# Nanobody mutations at a tryptophan-bearing site of a Pathogenicity locus protein

A tryptophan in a short helix near the C-terminus marks the binding site on the target, a Pathogenicity locus protein from Bacillaceae, or possibly one domain of it. The binder is a nanobody (VHH). All structures and binding outcomes here are computer predictions, not measurements.

Target sequence: MAVFQEAPSIGPSLAEKIVNDLEIYDLNTMKNKKGGELFDQLEKQLGVWTDPCVEDQIRCLIYYANNPQSRKRWFDFTQERKAYRIKYGYPDSRPAKAWYEINES

Starting nanobody: QVQLVESGGGLVQPGGSLRLSCVASGFTDGFYMDNWFRQAPGKEREFVAGVSSGDGSTYYADSVKGRFTVSRDDAKNTVYLQMNSLKPEDTGVYYCKRQDSIDFSGLWGQGTQVTVSS

Modelled complex:
């Protein structure tokens, strides 16, 4: 978890999910990942679809893993994500339940 | 630590309008979603509308689509809910919640009462 929190735009909650749900433990492994595929795996583990800007954070982390001096932030990857999703969509297995159906603290 | 304070509720006739505000005090690090929920007496709290802190994407419950608009003013750290064409079934306490976009946990405001009655 701590190694991912060194990256720009990565908070504790996402770092925890990368380790615990996606089973990625270091930046070297992250270098070869595809952002859209990781986000889809994350939503499968969450059981709901969530804010698409979370994918932008994942894409930012992958970029950082390949460019450790990068100061890019999650929002620098929004256009890339939008273009990807326009072209490829989301998987048919995407959770149907939305984050706003979760109202517990 | 973030604190959320709702305001703008009141008594309004059917067909009327209200604008709710949720002022966040304190700093929120990282990525989050700002949501409005409502609760009528004896009923479950239900989602109304939400907005991403990132790209500003908005989401609405079917029951309010076309009548309510959620928005943010980043300079004031404030989230708004513009409610038009109000109906008696919109009556309830309206809460804002700032949610972590990963685990959806967060703090609730204390609520503001909206009453739609003739």
């Amino acid at each position: 978890m701590a190694v991912f929190q060194e990256a720009p735009s990565i908070g504790p909650s996402l770092a925890e999910k990368i380790v615990n749900d996606l089973e990625i433990y270091d930046l070297n492994t992250m270098k070869n990942k595809k952002g859209g595929e990781l986000f889809d795996q994350l939503e499968k583990q969450l059981g709901v679809w969530t804010d698409p800007c979370v994918e932008d954070q994942i894409r930012c982390l992958i970029y950082y893993a390949n460019n450790p001096q990068s100061r890019k932030r999650w929002f620098d990857f929004t256009q890339e994500r939008k273009a990807y999703r326009i072209k490829y969509g989301y998987p048919d297995s995407r959770p149907a339940k939305a984050w706003y159906e979760i109202n517990e603290s | 630590q973030v604190q959320l304070v709702e305001s703008g509720g009141g008594l309004v006739q059917p067909g009327g309008s209200l604008r709710l505000s949720c002022v966040a005090s304190g700093f929120t690090d990282g990525f989050y979603m700002d949501n409005w929920f409502r609760q009528a007496p004896g009923k479950e709290r239900e989602f109304v509308a939400g907005v991403s802190s990132g790209d500003g994407s908005t989401y609405y419950a079917d029951s309010v689509k076309g009548r309510f608009t959620v928005s943010r003013d980043d300079a004031k750290n404030t989230v708004y809910l513009q409610m038009n064409s109000l109906k008696p079934e919109d009556t309830g306490v309206y809460y804002c919640k700032r949610q972590d976009s990963i685990d959806f946990s967060g703090l609730w405001g204390q609520g503001t009462q909206v009453t739609v009655s003739s």

Numbering runs sequentially along each chain, without an antibody scheme. The tryptophan is target W99, which binder M33, N35 and F104 touch at the start. Each variant is built on the running best, initially the starting nanobody, and compared with it. All mutations are in the binder.

## 1. F31G+Q99H+S101P

Binder F31, in CDR1, packs against target C53, Q57 and W74. In CDR3, Q99 grazes target W99 and I102, while S101 forms a backbone hydrogen bond with target T50.

The variant is predicted to bind less well and is dropped. It has no reliable pose. Glycine removes a packing side chain and proline restricts the backbone, but no single mutation can be blamed.

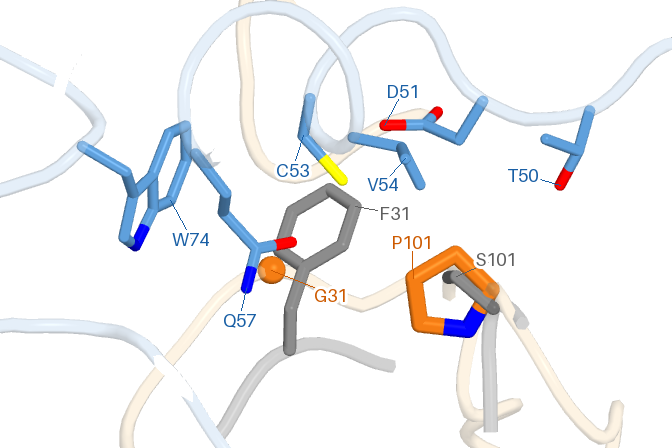
S101P and F31G near target T50, C53, Q57 and W74, with old side chains gray, new ones orange and target residues blue. The close-ups each come from a single predicted structure, whose polar contacts are dashed; the description keeps to bonds found in a majority of the models.

## 2. F104W

Binder F104, in CDR3, nestles among target L46, V48, T50, W99 and I102.

If tested, F104W should fall far behind the running best. No dependable pose emerges, suggesting that this largely nonpolar pocket has too little room for an indole ring.

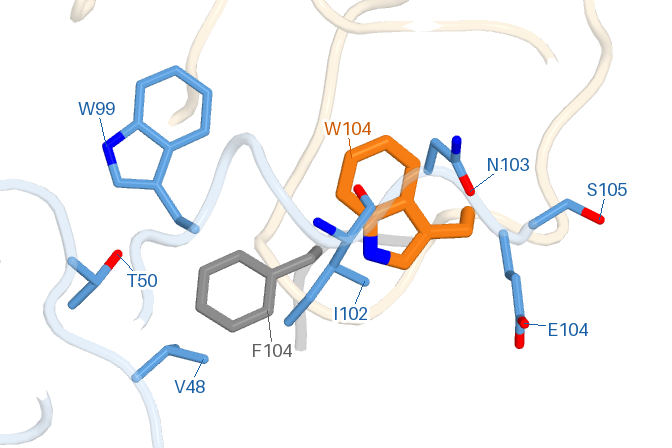
F104W laid onto the earlier pose, with target V48, T50, W99 and I102.

## 3. F104R

The same phenylalanine, packed between target W99 and its nonpolar neighbors, becomes arginine.

F104R appears to impair predicted binding, so F104 stays. Arginine keeps the contact with target W99 and forms a salt bridge with target E104, but leaves the rest of the pocket. Binder S101 also loses its backbone bond to target T50. The ion pair probably cannot repay the lost packing.

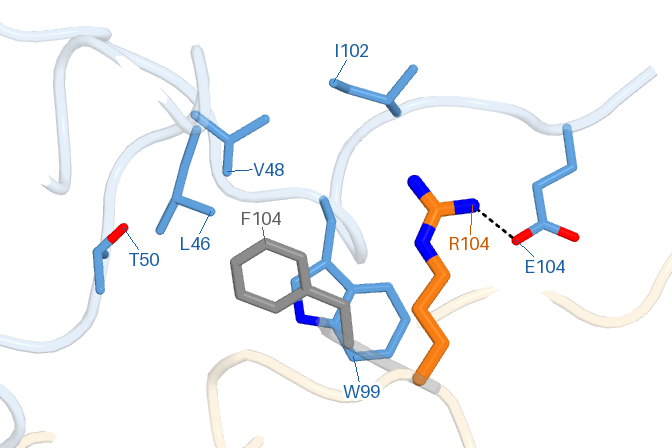
F104R with target L46, V48, T50, W99, I102 and E104.

## 4. S101Y

Binder S101 ties CDR3 to target T50 through a backbone hydrogen bond.

The S101Y variant is expected to be less able to bind and is set aside. Tyrosine lies against target D51, V54 and W99, but the backbone bond disappears and binder F31 loses touch with target C53. The ring may hold the loop away from its close fit.

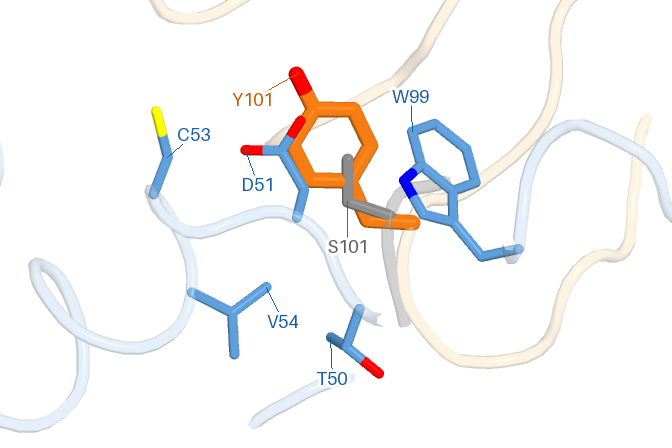
S101Y with target T50, D51, V54 and W99.

## 5. F31Y

F31Y adds a hydroxyl to the CDR1 ring that rests on target C53, Q57 and W74.

In a test, it should come out far behind the running best. The variant has no trustworthy pose. The patch may lack either room for the hydroxyl or a partner for it.

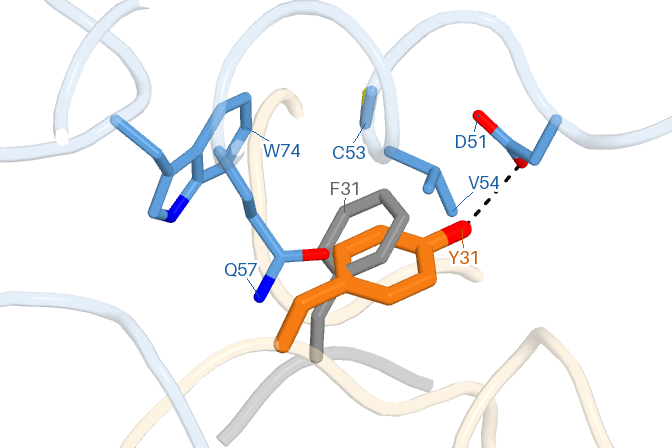
F31Y with target C53, Q57 and W74.

## 6. G54R

Binder G54, in CDR2, only brushes target C53 and W74.

G54R appears to weaken predicted binding severely, leaving G54 in place. No pose is well defined. A charged group may be costly beside these largely nonpolar residues, and target R81, which pairs with neighboring binder D55, could repel it.

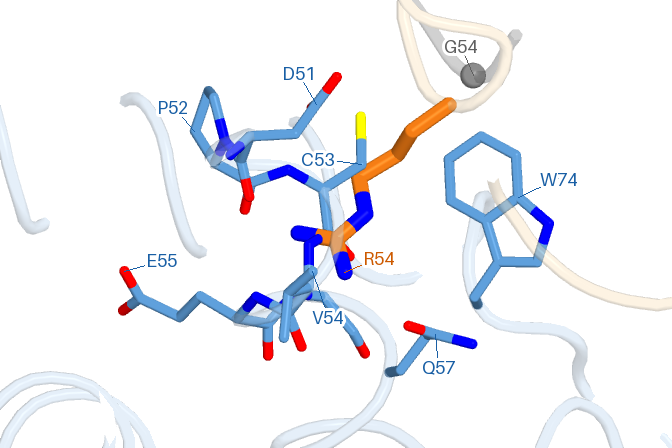
G54R laid onto the earlier pose, with target D51, C53, D56 and W74.

## 7. G54M

Methionine replaces the same glycine at the edge of target C53 and W74.

This variant is predicted to bind about as well as the running best, which is retained. Methionine packs on both residues, and binder Q99 settles against target W99, without a clear benefit. A long side chain evidently fits, so length alone is unlikely to explain the arginine result.

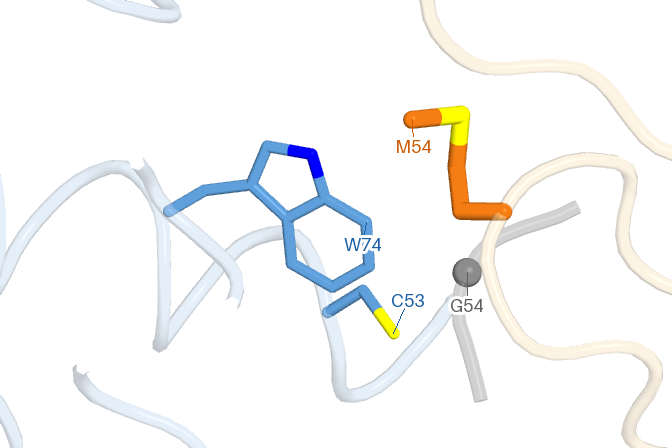
G54M with target C53 and W74.

## 8. G54D

G54D puts a short acidic side chain where glycine skims target C53 and W74.

If tested, it should trail the running best by a wide margin. Its pose is unresolved. Nearby target D51 and D56 may repel the carboxylate. Taken together, the substitutions suggest that position 54 tolerates neutral bulk but neither charge.

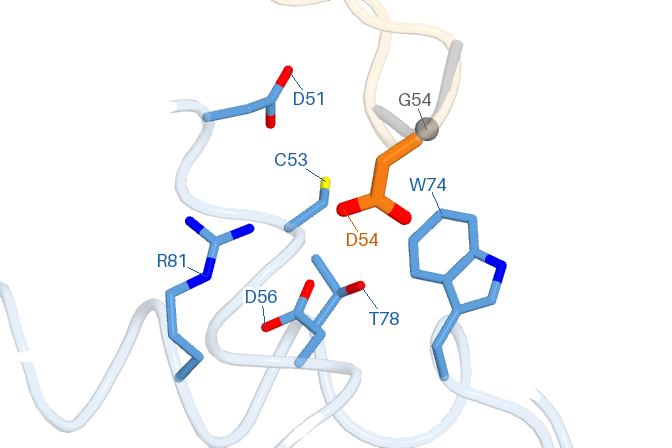
G54D laid onto the earlier pose, with target D51, C53, D56, W74 and R81.

## 9. Y59F+D100H+S101N

Binder Y59, in CDR2, packs on target W49 and Y100. In CDR3, D100 lightly touches target S13, and S101 makes its backbone bond to target T50.

The combination appears to improve predicted binding and becomes the running best. Binder F59 keeps target W49 but trades Y100 for W99, while H100 stays marginal to target S13. Binder N101 retains the backbone bond, hydrogen-bonds to target D51 and packs on D51 and V54. Elsewhere, binder I102 reaches target L42 and binder F31 loses target C53. This variant alone cannot apportion the gain.

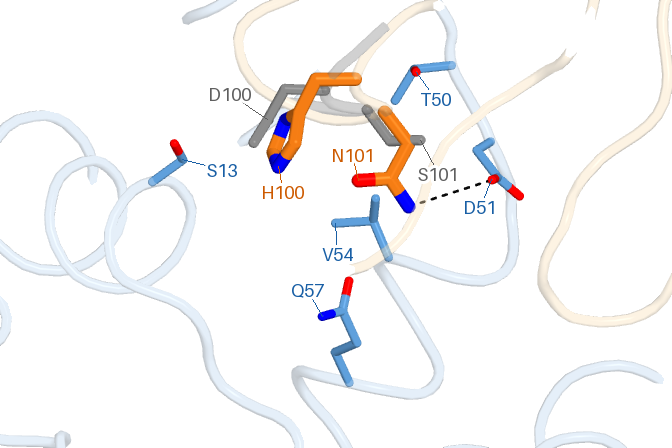
S101N and D100H with target S13, T50, D51 and V54.

## 10. H100D

Binder H100, which makes only glancing contact with target S13, reverts to aspartate.

The H100D variant is expected to bind less well, so histidine stays. Aspartate hydrogen-bonds to target S13, but binder D103 loses its own bond to that serine, and binder I102 leaves target L42. The aspartates may compete for one partner, so histidine's benefit is probably indirect.

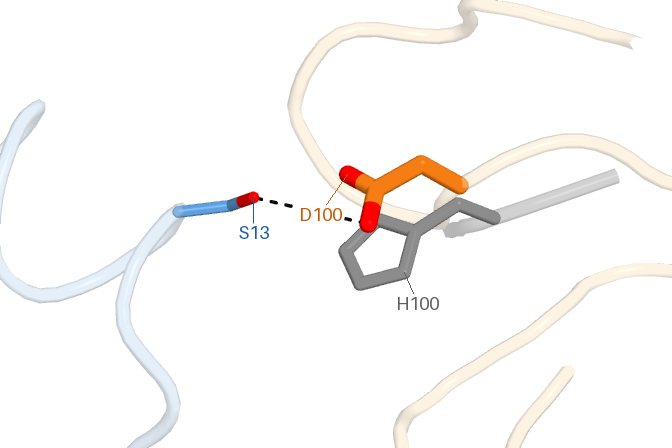
H100D with target S13.

## 11. F59Y

F59Y restores the hydroxyl on the binder ring that packs against target W49 and W99.

If tested, it should rank far below the running best, so F59 is kept. Tyrosine swaps target W99 for Y100. Binder M33 loses target D51 and binder F104 loses target T50, although other contacts form. The hydroxyl seems to shift the ring and its neighbors into a poorer arrangement, which supports a real contribution from Y59F.

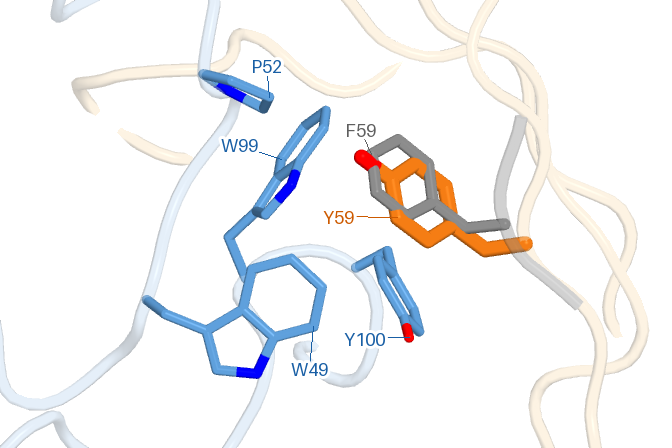
F59Y with target W49, P52, W99 and Y100.

## 12. S52H+N101V+S105R

Binder S52, in CDR2, hydrogen-bonds to target D51. In CDR3, N101 bonds to target T50 and D51 and packs on D51 and V54, while S105 just reaches target E104.

The combination appears to impair predicted binding greatly and is discarded. Binder H52 keeps the bond to target D51 and packs on D51, C53 and W99. Binder V101 packs on target D51, V54 and W99 but loses its hydrogen bonds, and R105 finds no lasting partner. Binder D29 gains contacts at target P12 and S13. The lost bonds at position 101 are a plausible cost, though the mutations are not separated.

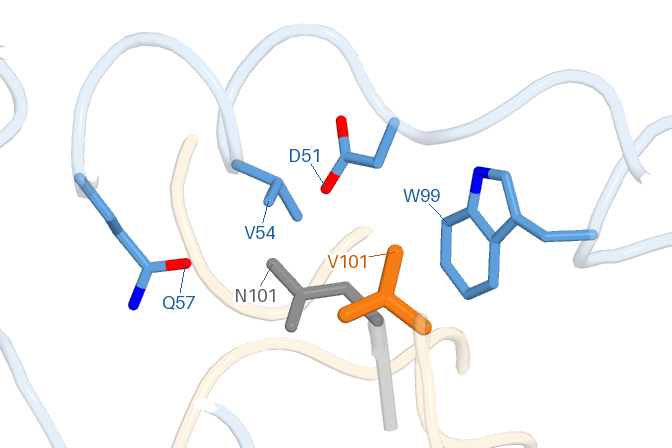
N101V with target D51, V54, Q57 and W99.

## 13. F31L

In the running best, binder F31 rests on target Q57 and W74.

The F31L variant is predicted to bind better and is carried forward. Leucine holds the same contacts, while binder N35 gains a hydrogen bond to target W99 and binder K97 a salt bridge with target E104. A smaller nonpolar side chain may let the whole nanobody seat better, consistent with the poor showing of the larger tyrosine.

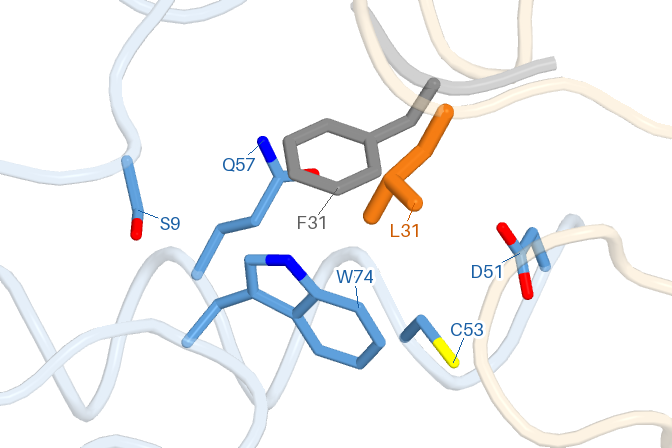
F31L with target C53, Q57 and W74.

## 14. I102E

Binder I102, in CDR3, packs among target S13, L14, L42 and V54.

If I102E is tested, it should land far behind the running best. No credible pose is found. Burying a carboxylate among leucines and valine is probably too costly, even with target K17 nearby.

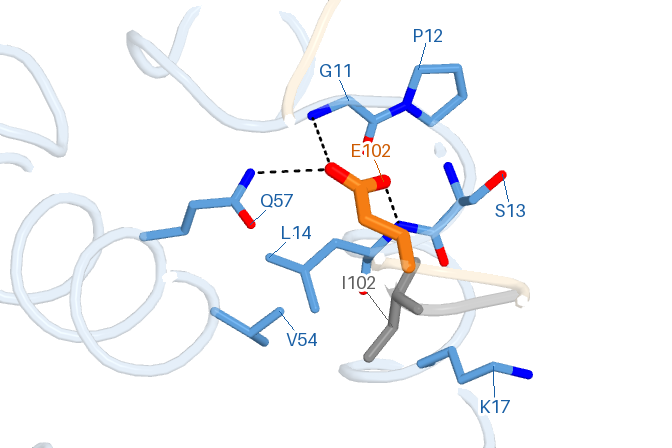
I102E with target S13, L14, K17 and V54.

## 15. N101S

Binder N101 hydrogen-bonds to target T50 and D51 and packs on D51 and V54. The mutation restores the original serine.

N101S appears to strengthen predicted binding and becomes the running best. Serine keeps both bonds but releases target V54. Binder L31 now reaches target C53 and V54, and binder Q99 bonds to the backbone of target W99. The smaller side chain likely makes room for leucine, so asparagine may have contributed little to the gain in variant 9.

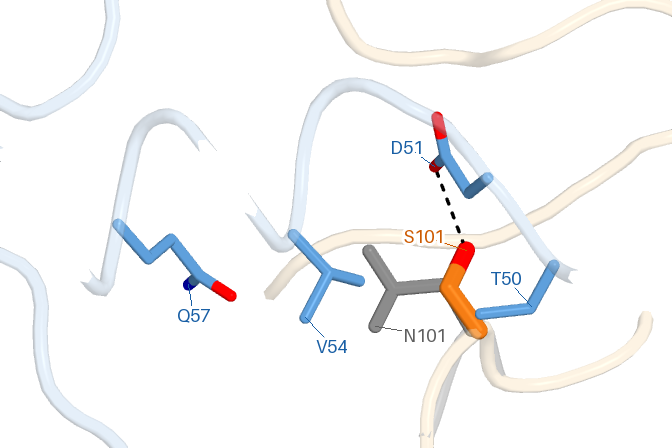
N101S with target T50, D51, V54 and Q57.

## 16. S57R

Binder S57, in CDR2, sits at the fringe of target P52.

The S57R variant is expected to be much less able to bind and is dropped. Arginine approaches the like-charged target R81, and binder D55 loses its salt bridge to that residue. The contacts of binder M33 with target D51 and binder N35 with target W99 also go. Repulsion probably unsettles the wider interface.

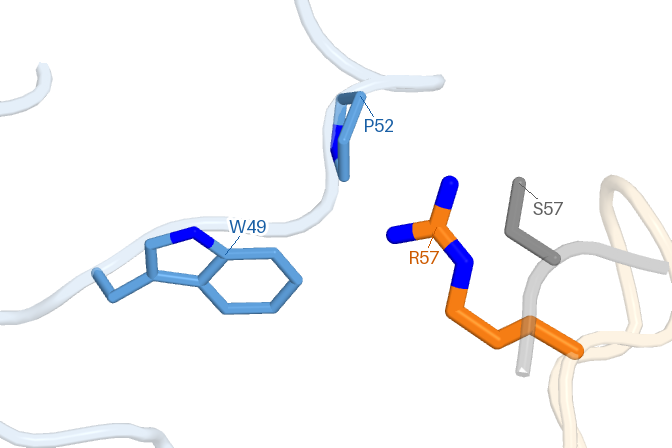
S57R with target W49 and P52.

## Final design and site preferences

The best design overall is variant 15, which differs from the start by F31L+Y59F+D100H. It is predicted to bind far better than the starting nanobody, with a confidently modelled interface.

Final sequence: QVQLVESGGGLVQPGGSLRLSCVASGFTDGLYMDNWFRQAPGKEREFVAGVSSGDGSTFYADSVKGRFTVSRDDAKNTVYLQMNSLKPEDTGVYYCKRQHSIDFSGLWGQGTQVTVSS

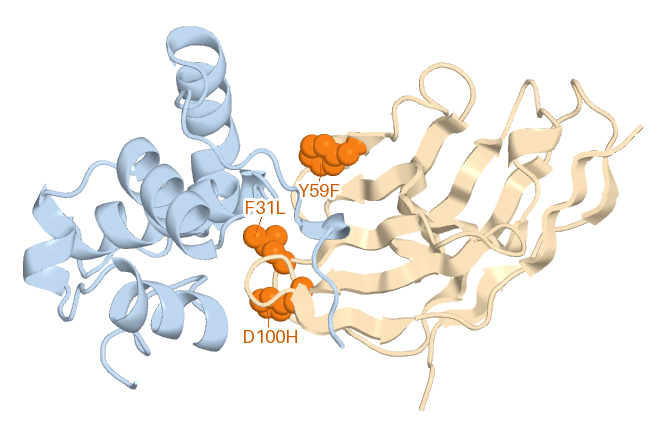
The final complex, with the target pale blue, the binder pale orange and side chains that differ from the start as orange spheres.

The predictions favor closely fitted nonpolar side chains around target W99 and its neighboring patches. In the binder, these are phenylalanine at 104 for the pocket by target L46 and V48, phenylalanine at 59 against target W49, P52 and W99, isoleucine at 102 against target L14 and V54, and leucine at 31 against target C53, V54, Q57 and W74.

Binder position 101 does best with a small polar serine that preserves hydrogen bonds to target T50 and D51, and position 100 prefers histidine to aspartate. Supporting contacts, not tested in isolation, link binder S52 to target D51, binder D55 to target R81 and K82, and binder K97 to target E104.

The predictions disfavor tyrosine at binder positions 31, 59 and 101, tryptophan at 104, charge at 54, 102 or 104, and arginine at 57. At this site, a new contact seems worth little if it displaces the packing and hydrogen bonds already in place.